# Varying an antibody Fv against an S4 domain protein

The target was an RNA-binding S4 domain-containing protein from Flavobacteriia.

Target sequence: MDKKNFKLKEGQPYITLNNLLQVVGIAQTGGHAKIIIQNEEVLVNGLVETRIRNKLVIGDVINTNNIQIEIE

Starting Fv, numbered sequentially along each chain: VH: QVQLVQSGAEVKKPGASVKVSCKAFGYTFINYQIHWVRQAPGQGLEWVGWIIPLLGVANYAQKFQGRVTMTRDTSISTAYMELSRLRSDDTAVYYCARLHPTMHALDIWGQGTMVTVSS VL: DIQMTQSPSSVSASVGDRVTIACRASESIEKYLNWYQQRPGKAPQLLIYAASKLYSGVPSRFSGSGSGTDFTLTINSLQPEDFATYYCQQTDNRLSTFGGGTKLEIK

This is the structural model for those sequences.
Amino acid sequence: MDKKNFKLKEGQPYITLNNLLQVVGIAQTGGHAKIIIQNEEVLVNGLVETRIRNKLVIGDVINTNNIQIEIE
Amino acid sequence: QVQLVQSGAEVKKPGASVKVSCKAFGYTFINYQIHWVRQAPGQGLEWVGWIIPLLGVANYAQKFQGRVTMTRDTSISTAYMELSRLRSDDTAVYYCARLHPTMHALDIWGQGTMVTVSS
Amino acid sequence: DIQMTQSPSSVSASVGDRVTIACRASESIEKYLNWYQQRPGKAPQLLIYAASKLYSGVPSRFSGSGSGTDFTLTINSLQPEDFATYYCQQTDNRLSTFGGGTKLEIK
């Protein structure tokens, strides 16, 4: 399992799940991110997450495609 | 066959700590969150927190932050909840329960552990 | 944190009645709402998940509805074994909260 950290920009209270997957390179497009999320391939804090625009905040842990991402 | 079995009742004095165990049977322990929920006599259910056994990561209700620690031992499929600086209003039945990751629901519950805090 | 408000706190009804219990979230939880039954002296048991889906083995007289902030549990044709306390619960990926419970007393 590859581990990554994603740091929110100054003044950014969250990033949405679909945008996270694109920014970190797991999804190539918004449509690709939507497919991954809706196919139940993404865990947020150990739960299958299907809400495409789920808001991710500092301390959240995302698991998908053998990658673990911690929001910081 | 799928079940959670908790440690026995505890009687504690104010200021002490208690550690409750929750052993999983019949399923792959690391694939499911374990939640802790308590219930004071005659009262409703109160969520205490969860642990992700695979990761060892825990999250607690704000009320318990700083007094509760959730841990696990994956080699024996057991989760633990430790509550420190006990006071009389911590007297409750403490349940562990398994969270099903796609249902987002507590589908299997332990039998409960009575913790009594009395002076 | 999301607060869950459950009403009524208690209800008395007769065998065969239809009973409706309400649960309101302080903000939208979409369909991430569960219902549990707790008989006296027993651990809670899952009845309904995802607002409206029956858990395995739960009788079809139980149903759930709602989305967003307003949810209901309905028991059609109340049976003697339905005497219990019912709890709603929201579970998002960070926190969970229970409603205050509804005690169902059978006359």

Every structure and binding effect described here was predicted by computer, and none was measured at the bench.

## The VH and VL binding loops

The first mutant changed three consecutive residues in CDR-H3, with VH L99W, H100L and P101V. The starting design could not be placed reliably on the target, so the original residues had no assignable partners. The modelled interaction got weaker. The mutant's placement was also uncertain, leaving no contacts to explain the drop.

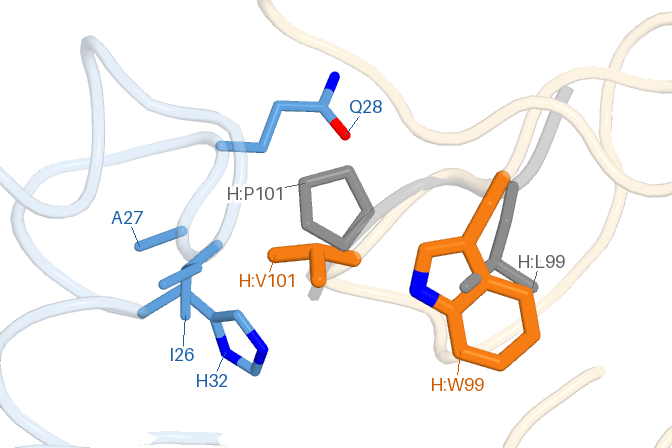
VH P101V and L99W near target Ile26, Ala27, Gln28 and His32, with the old binder laid onto the new pose and old side chains in gray, new ones in orange and target residues in blue. Dashes in these pictures mark polar contacts in a single prediction; the text follows the consensus of the predictions, so the two can differ.

Going back to the starting design, the next mutant paired VH L55H in CDR-H2 with VL Y32R in CDR-L1, replacing a leucine and a tyrosine whose contacts were unknown. This weakened the modelled interaction. Both sites had become more polar, but no dependable binding mode emerged to show whether that mattered.

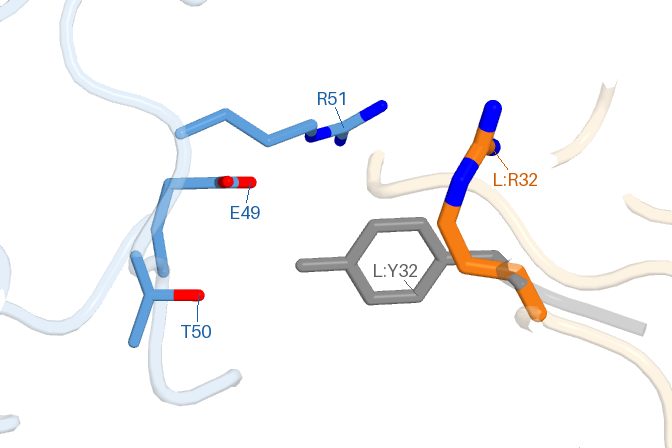
VL Y32R with target Glu49, Thr50 and Arg51.

VH H104Q exchanged a CDR-H3 histidine, again without known partners, for glutamine. The modelled interaction came out weaker than that of the starting design. Glutamine can form hydrogen bonds but lacks histidine's flat ring, a possible cost that the uncertain structure could not confirm.

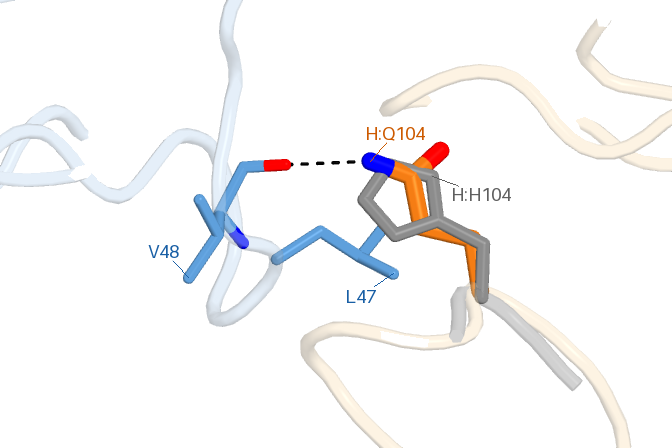
VH H104Q beside target Leu47 and Val48.

Another mutant put aromatic rings in place of two leucines, through VH L55Y and L99W, and removed a CDR-L3 side chain through VL R94G. None of the old residues had established contacts. The result was a weaker modelled interaction, with no trustworthy pose and no way to divide the blame.

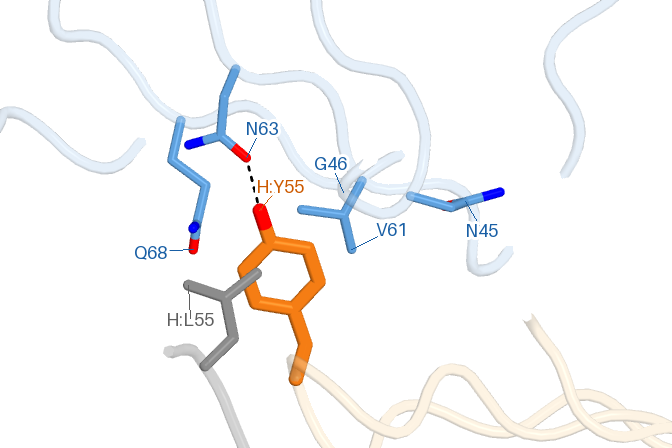
VH L55Y among target Asn45, Gly46, Val61, Asn63 and Gln68.

VL R94Q changed that same arginine alone, trading its positive charge for a neutral amide. The modelled interaction lost strength. The arginine may have been contributing something, although neither structure was reliable enough to say what.

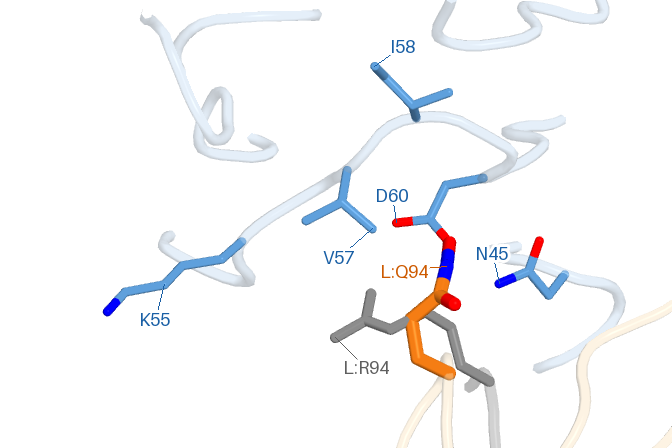
VL R94Q with target Asn45, Lys55, Val57, Ile58 and Asp60.

Next came VH W50Y and L55Y together with VL T91G, at three positions whose partners were undefined. Compared with the starting design, the modelled interaction was weaker. The Fv still had no settled position on the target, so the cause remained open.

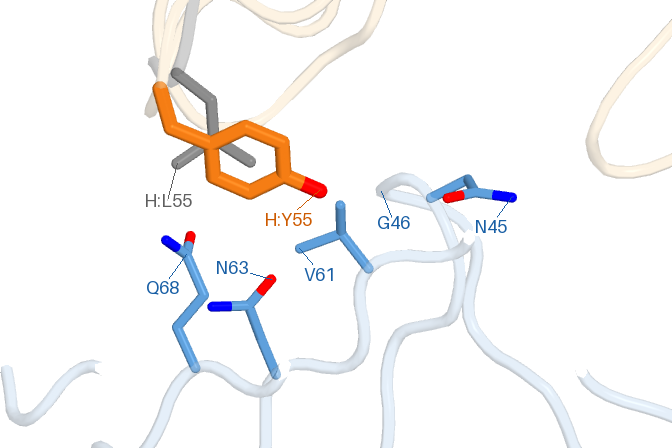
VH L55Y near target Asn45, Gly46, Val61, Asn63 and Gln68.

VH L55V was then combined with VL Y32L and R94Y, replacing a leucine, a tyrosine and an arginine with no assigned contacts. These mutations weakened the modelled interaction and gave no credible pose to interpret. The starting sequence remained the best design so far.

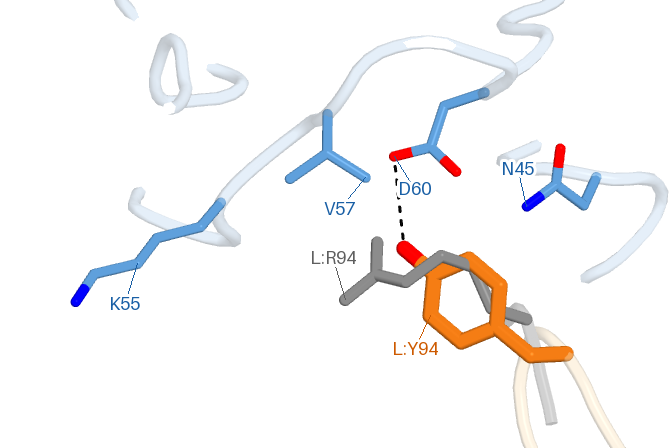
VL R94Y with target Asn45, Lys55, Val57 and Asp60.

VH I52Y and V57N replaced two branched hydrophobic residues in CDR-H2, likewise without known partners. The modelled interaction became much stronger, and the Fv now took up a well-defined position. VH Tyr52 lay against target Asn45 and Gly46, while VH Asn57 brushed target Asn45, Gly59 and Val61. Glycine leaves the backbone exposed, which may suit a side chain with more reach than isoleucine, and asparagine may fit the partly polar surface nearby better than valine. Either mutation could have driven the gain, and both were carried forward.

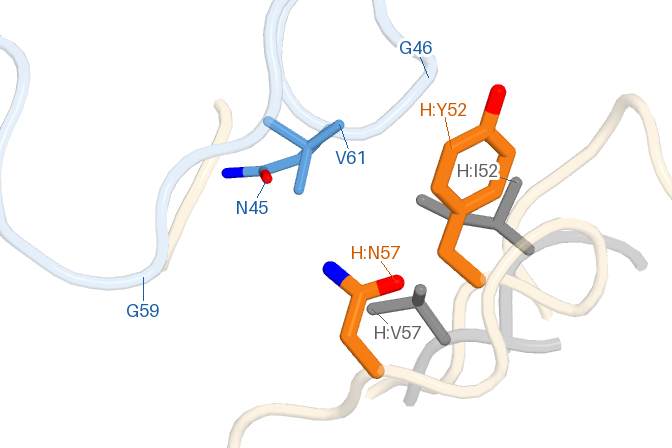
VH I52Y and V57N with target Asn45, Gly46, Gly59 and Val61.

## Around target Leu47 and Arg51

On this new background, VH L99Y changed a CDR-H3 leucine that rested against target Leu47. The modelled interaction weakened sharply, and the mutation was dropped. The mutant had no reliable pose from which to read new contacts. A plausible explanation is that a broad, rigid ring did not fit where two leucines had met, which would also agree with the two earlier mutants containing VH L99W.

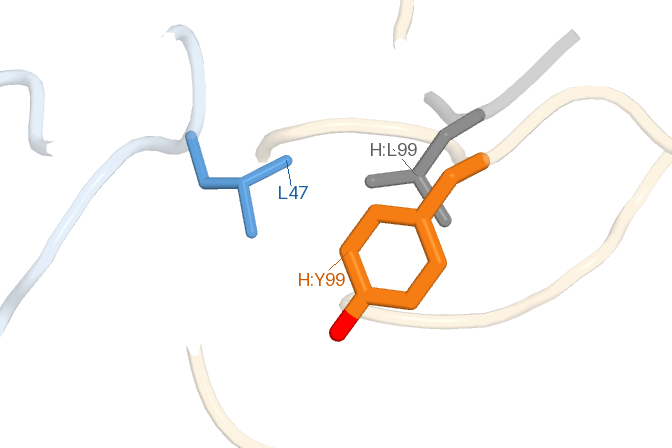
VH L99Y beside target Leu47.

VL D92Y replaced a CDR-L3 aspartate that only grazed target Leu47 and Arg51. A much stronger modelled interaction made this the best design so far. VL Tyr92 leaned on target Arg51 and hydrogen-bonded to it through its own backbone. Elsewhere, VH Asn57 gained a hydrogen bond to the backbone of target Gly59, while VL Asn93 lost its contacts with target Val44, Asn45 and Glu49.

A backbone bond needs no particular side chain, so the benefit may have come largely from removing aspartate. A carboxylate without a good partner is costly to shield from water, and replacing it may have let the loop settle differently.

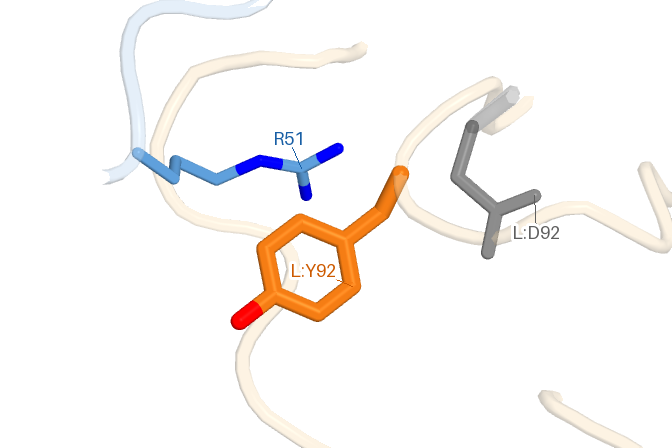
VL D92Y with target Arg51.

The following mutant combined VH L55A, L99M and T102K. The old residues sat against target Val61, Leu47 and Val48, respectively. The modelled interaction strengthened, and all three mutations were kept. Each new residue retained its predecessor's partner, and VH Lys102 added a salt bridge to target Glu40. Lysine suits such a spot because its hydrocarbon stem can lie along a valine while its charged tip reaches an acid. That bridge was a likely contributor, though T102K was never tested alone.

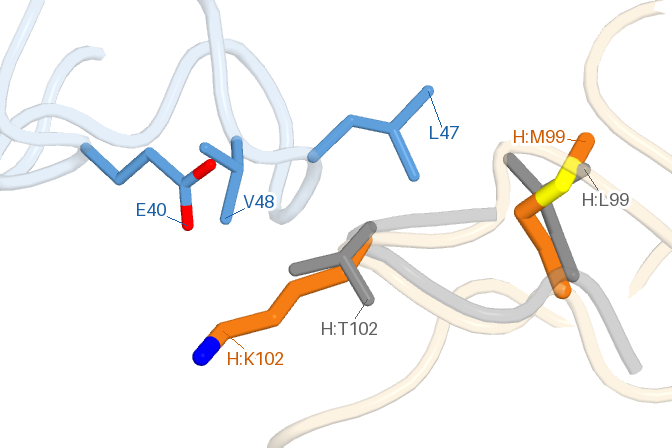
VH T102K and L99M with target Glu40, Leu47 and Val48.

## Along the target loop from Asn45 to Val48

VH Y52F and VL Y92F removed the hydroxyls from two tyrosines, the first touching target Asn45 and Gly46 and the second engaging target Arg51. The modelled interaction stayed about the same. VH Phe52 covered the same two residues, and VL Phe92 kept the backbone hydrogen bond but no longer nestled against the arginine. VH Asn57 also picked up contact with target Val61. Neither hydroxyl seemed essential, but with no gain, the tyrosines stayed.

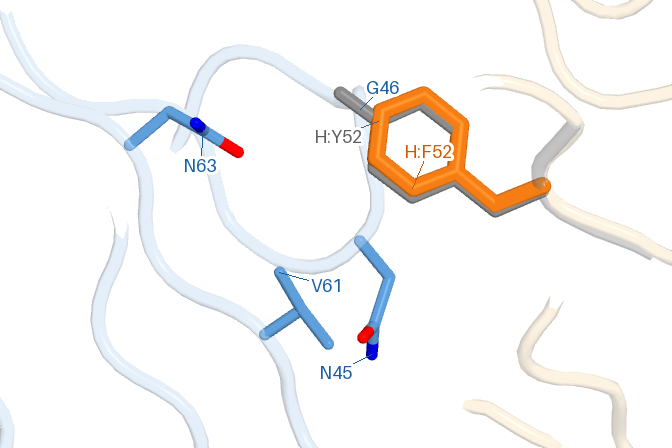
VH Y52F with target Asn45, Gly46, Val61 and Asn63.

VH P101M altered a proline whose backbone formed a hydrogen bond with the backbone of target Val48. There was no appreciable change in the modelled interaction, and proline was retained. VH Met101 made the same bond, and VH Asn57 again met target Val61. This position probably contributed through its main chain, which either residue could supply.

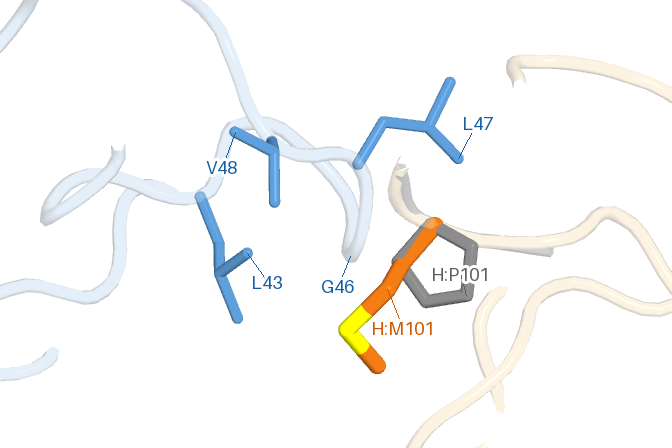
VH P101M near target Leu43, Gly46, Leu47 and Val48.

In CDR-H2, VH Y52W enlarged the ring lying on target Asn45 and Gly46, while VH L54N replaced a leucine that skimmed target Met1, Asn63 and Gln68. The modelled interaction held roughly level, so neither was adopted. VH Trp52 extended its footprint to target Val61 and Asn63, and VH Asn54 hydrogen-bonded to target Gln68. VH Asn57 and VH Pro101 gained contact with target Val61 and Leu47, respectively. The extra contacts brought no evident benefit, perhaps because burying polar groups cost about as much as it returned.

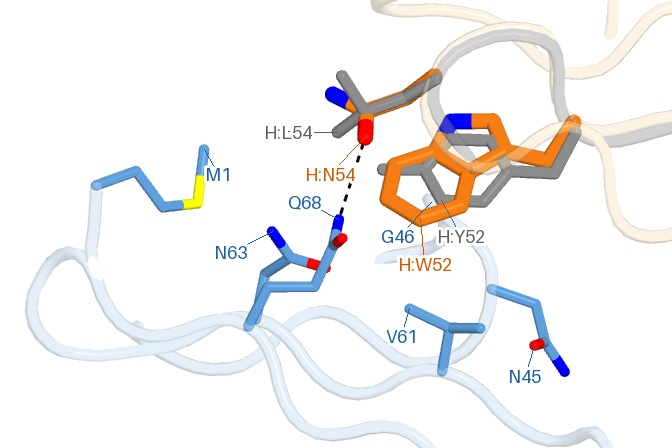
VH Y52W and L54N with target Met1, Asn45, Gly46, Val61, Asn63 and Gln68.

VH Q33Y was paired with VL E30G. VH Gln33, in CDR-H1, had hydrogen-bonded to the backbone of target Asn45 and touched target Leu47, whereas VL Glu30 made only glancing contact with target Arg51. The modelled interaction was far weaker, and the pair was discarded. VH Tyr33 pressed against target Asn45, Gly46 and Leu47 without the backbone bond, and VL Gly30 had no lasting contact. A new hydrogen bond from VH Tyr52 to target Asn63 did not compensate. Losing glutamine's well-placed amide was a likely cause, although glycine could also have loosened CDR-L1.

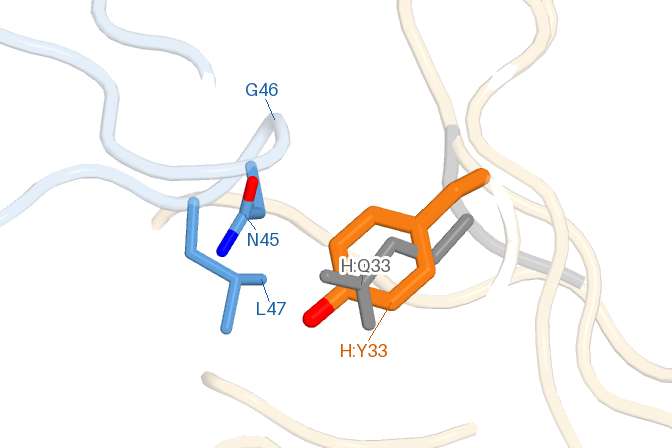
VH Q33Y with target Asn45, Gly46 and Leu47.

## Target Val61 and the surrounding surface

VH A55V and M99I put branched side chains at the positions touching target Val61 and Leu47, respectively. This left the modelled interaction essentially unchanged, and the best design so far stood. Both new residues kept the same partners, suggesting that these hydrophobic contacts tolerated several aliphatic shapes.

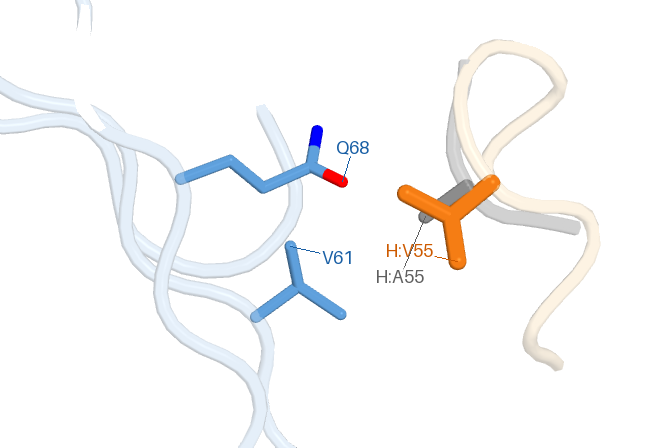
VH A55V with target Val61 and Gln68.

VH N57F and VL R94Y exchanged two polar residues for aromatics. VH Asn57 had hydrogen-bonded to target Asn45 and the backbone of target Gly59. VL Arg94 had formed a salt bridge with target Asp60 and a hydrogen bond to the backbone of target Lys55. The modelled interaction got weaker, and neither mutation was kept. VH Phe57 rested on target Val61, while VL Tyr94 touched target Val44 and Leu47 and hydrogen-bonded to target Glu49 and Asn54. These contacts apparently could not replace the original polar network, though the two mutations' shares of the loss were unknown.

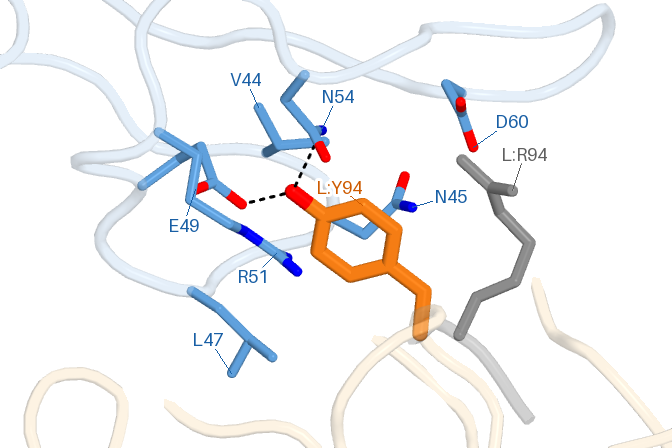
VL R94Y among target Val44, Asn45, Leu47, Glu49, Arg51, Asn54 and Asp60.

VH Y52M was combined with VL E30N and Y92A. VH Tyr52 had covered target Asn45 and Gly46, VL Glu30 had grazed target Arg51, and VL Tyr92 had both leaned on and hydrogen-bonded to that arginine. The modelled interaction was about as strong as before, so the mutations were not carried forward.

VH Met52 covered the same patch, VL Asn30 had no steady partner, and VL Ala92 preserved the backbone bond. VH Asn57 and VH Pro101 added contacts with target Val61 and Leu47, respectively. Unless the changes offset one another, neither aromatic ring was required, which supported the idea that VL D92Y had helped mainly by removing aspartate.

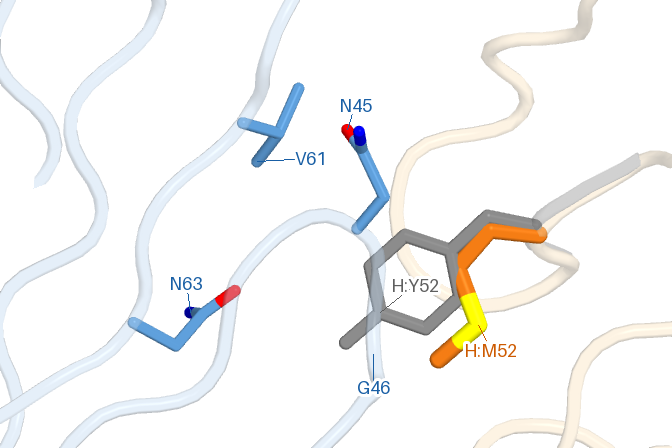
VH Y52M with target Asn45, Gly46, Val61 and Asn63.

## The whole interface

The best design overall carried VH I52Y, L55A, V57N, L99M and T102K, plus VL D92Y. Its modelled interaction was far stronger than the starting design's, and its interface was predicted with confidence.

Final sequence: VH: QVQLVQSGAEVKKPGASVKVSCKAFGYTFINYQIHWVRQAPGQGLEWVGWIYPLAGNANYAQKFQGRVTMTRDTSISTAYMELSRLRSDDTAVYYCARMHPKMHALDIWGQGTMVTVSS VL: DIQMTQSPSSVSASVGDRVTIACRASESIEKYLNWYQQRPGKAPQLLIYAASKLYSGVPSRFSGSGSGTDFTLTINSLQPEDFATYYCQQTYNRLSTFGGGTKLEIK

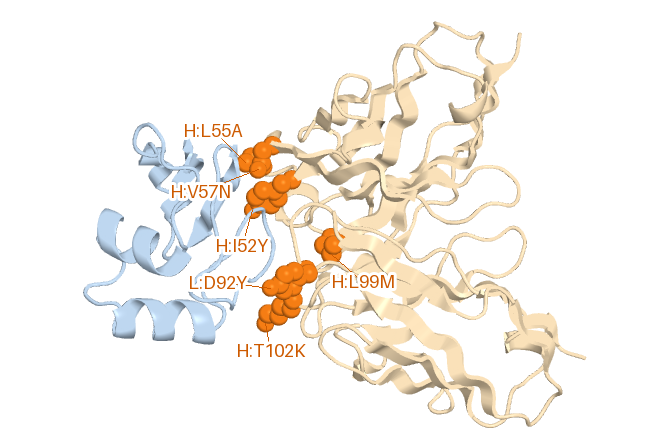
The whole final complex, with the target in pale blue, the binder in pale orange and the side chains that differ from the start as orange spheres.

The predictions favored a binder that gripped the target loop from Asn45 to Val48 with both hydrogen bonds and hydrophobic contact. That meant amide side chains at VH 33 and VH 57, with glutamine reaching the backbone of target Asn45 and asparagine bonding to target Asn45 and Gly59. Against target Leu47, VH 99 suited an aliphatic residue such as leucine, methionine or isoleucine. VH His104 also touched that leucine and joined the main chain of VH 101 in holding the backbone of target Val48.

Around this core, the predictions favored positive charges facing the target's acids, with VH Lys102 at target Glu40 and VL Arg94 at target Asp60. VH Trp50 lay on target Asn45 and VL Tyr32 on target Arg51, though neither was varied alone. Other positions appeared more forgiving. VH 52 accepted tyrosine, phenylalanine, tryptophan or methionine, VH 55 accepted alanine or valine, and VL 92 offered its backbone to target Arg51 as tyrosine, phenylalanine or alanine.

The choices most clearly disfavored by the predictions were a bulky aromatic at VH 99 and aspartate at VL 92. Replacing VH His104 or VL Arg94 also fared poorly, as did combinations that put rings in place of the amides at VH 33 or VH 57. On this target, keeping well-matched polar partners appeared to matter more than covering extra surface.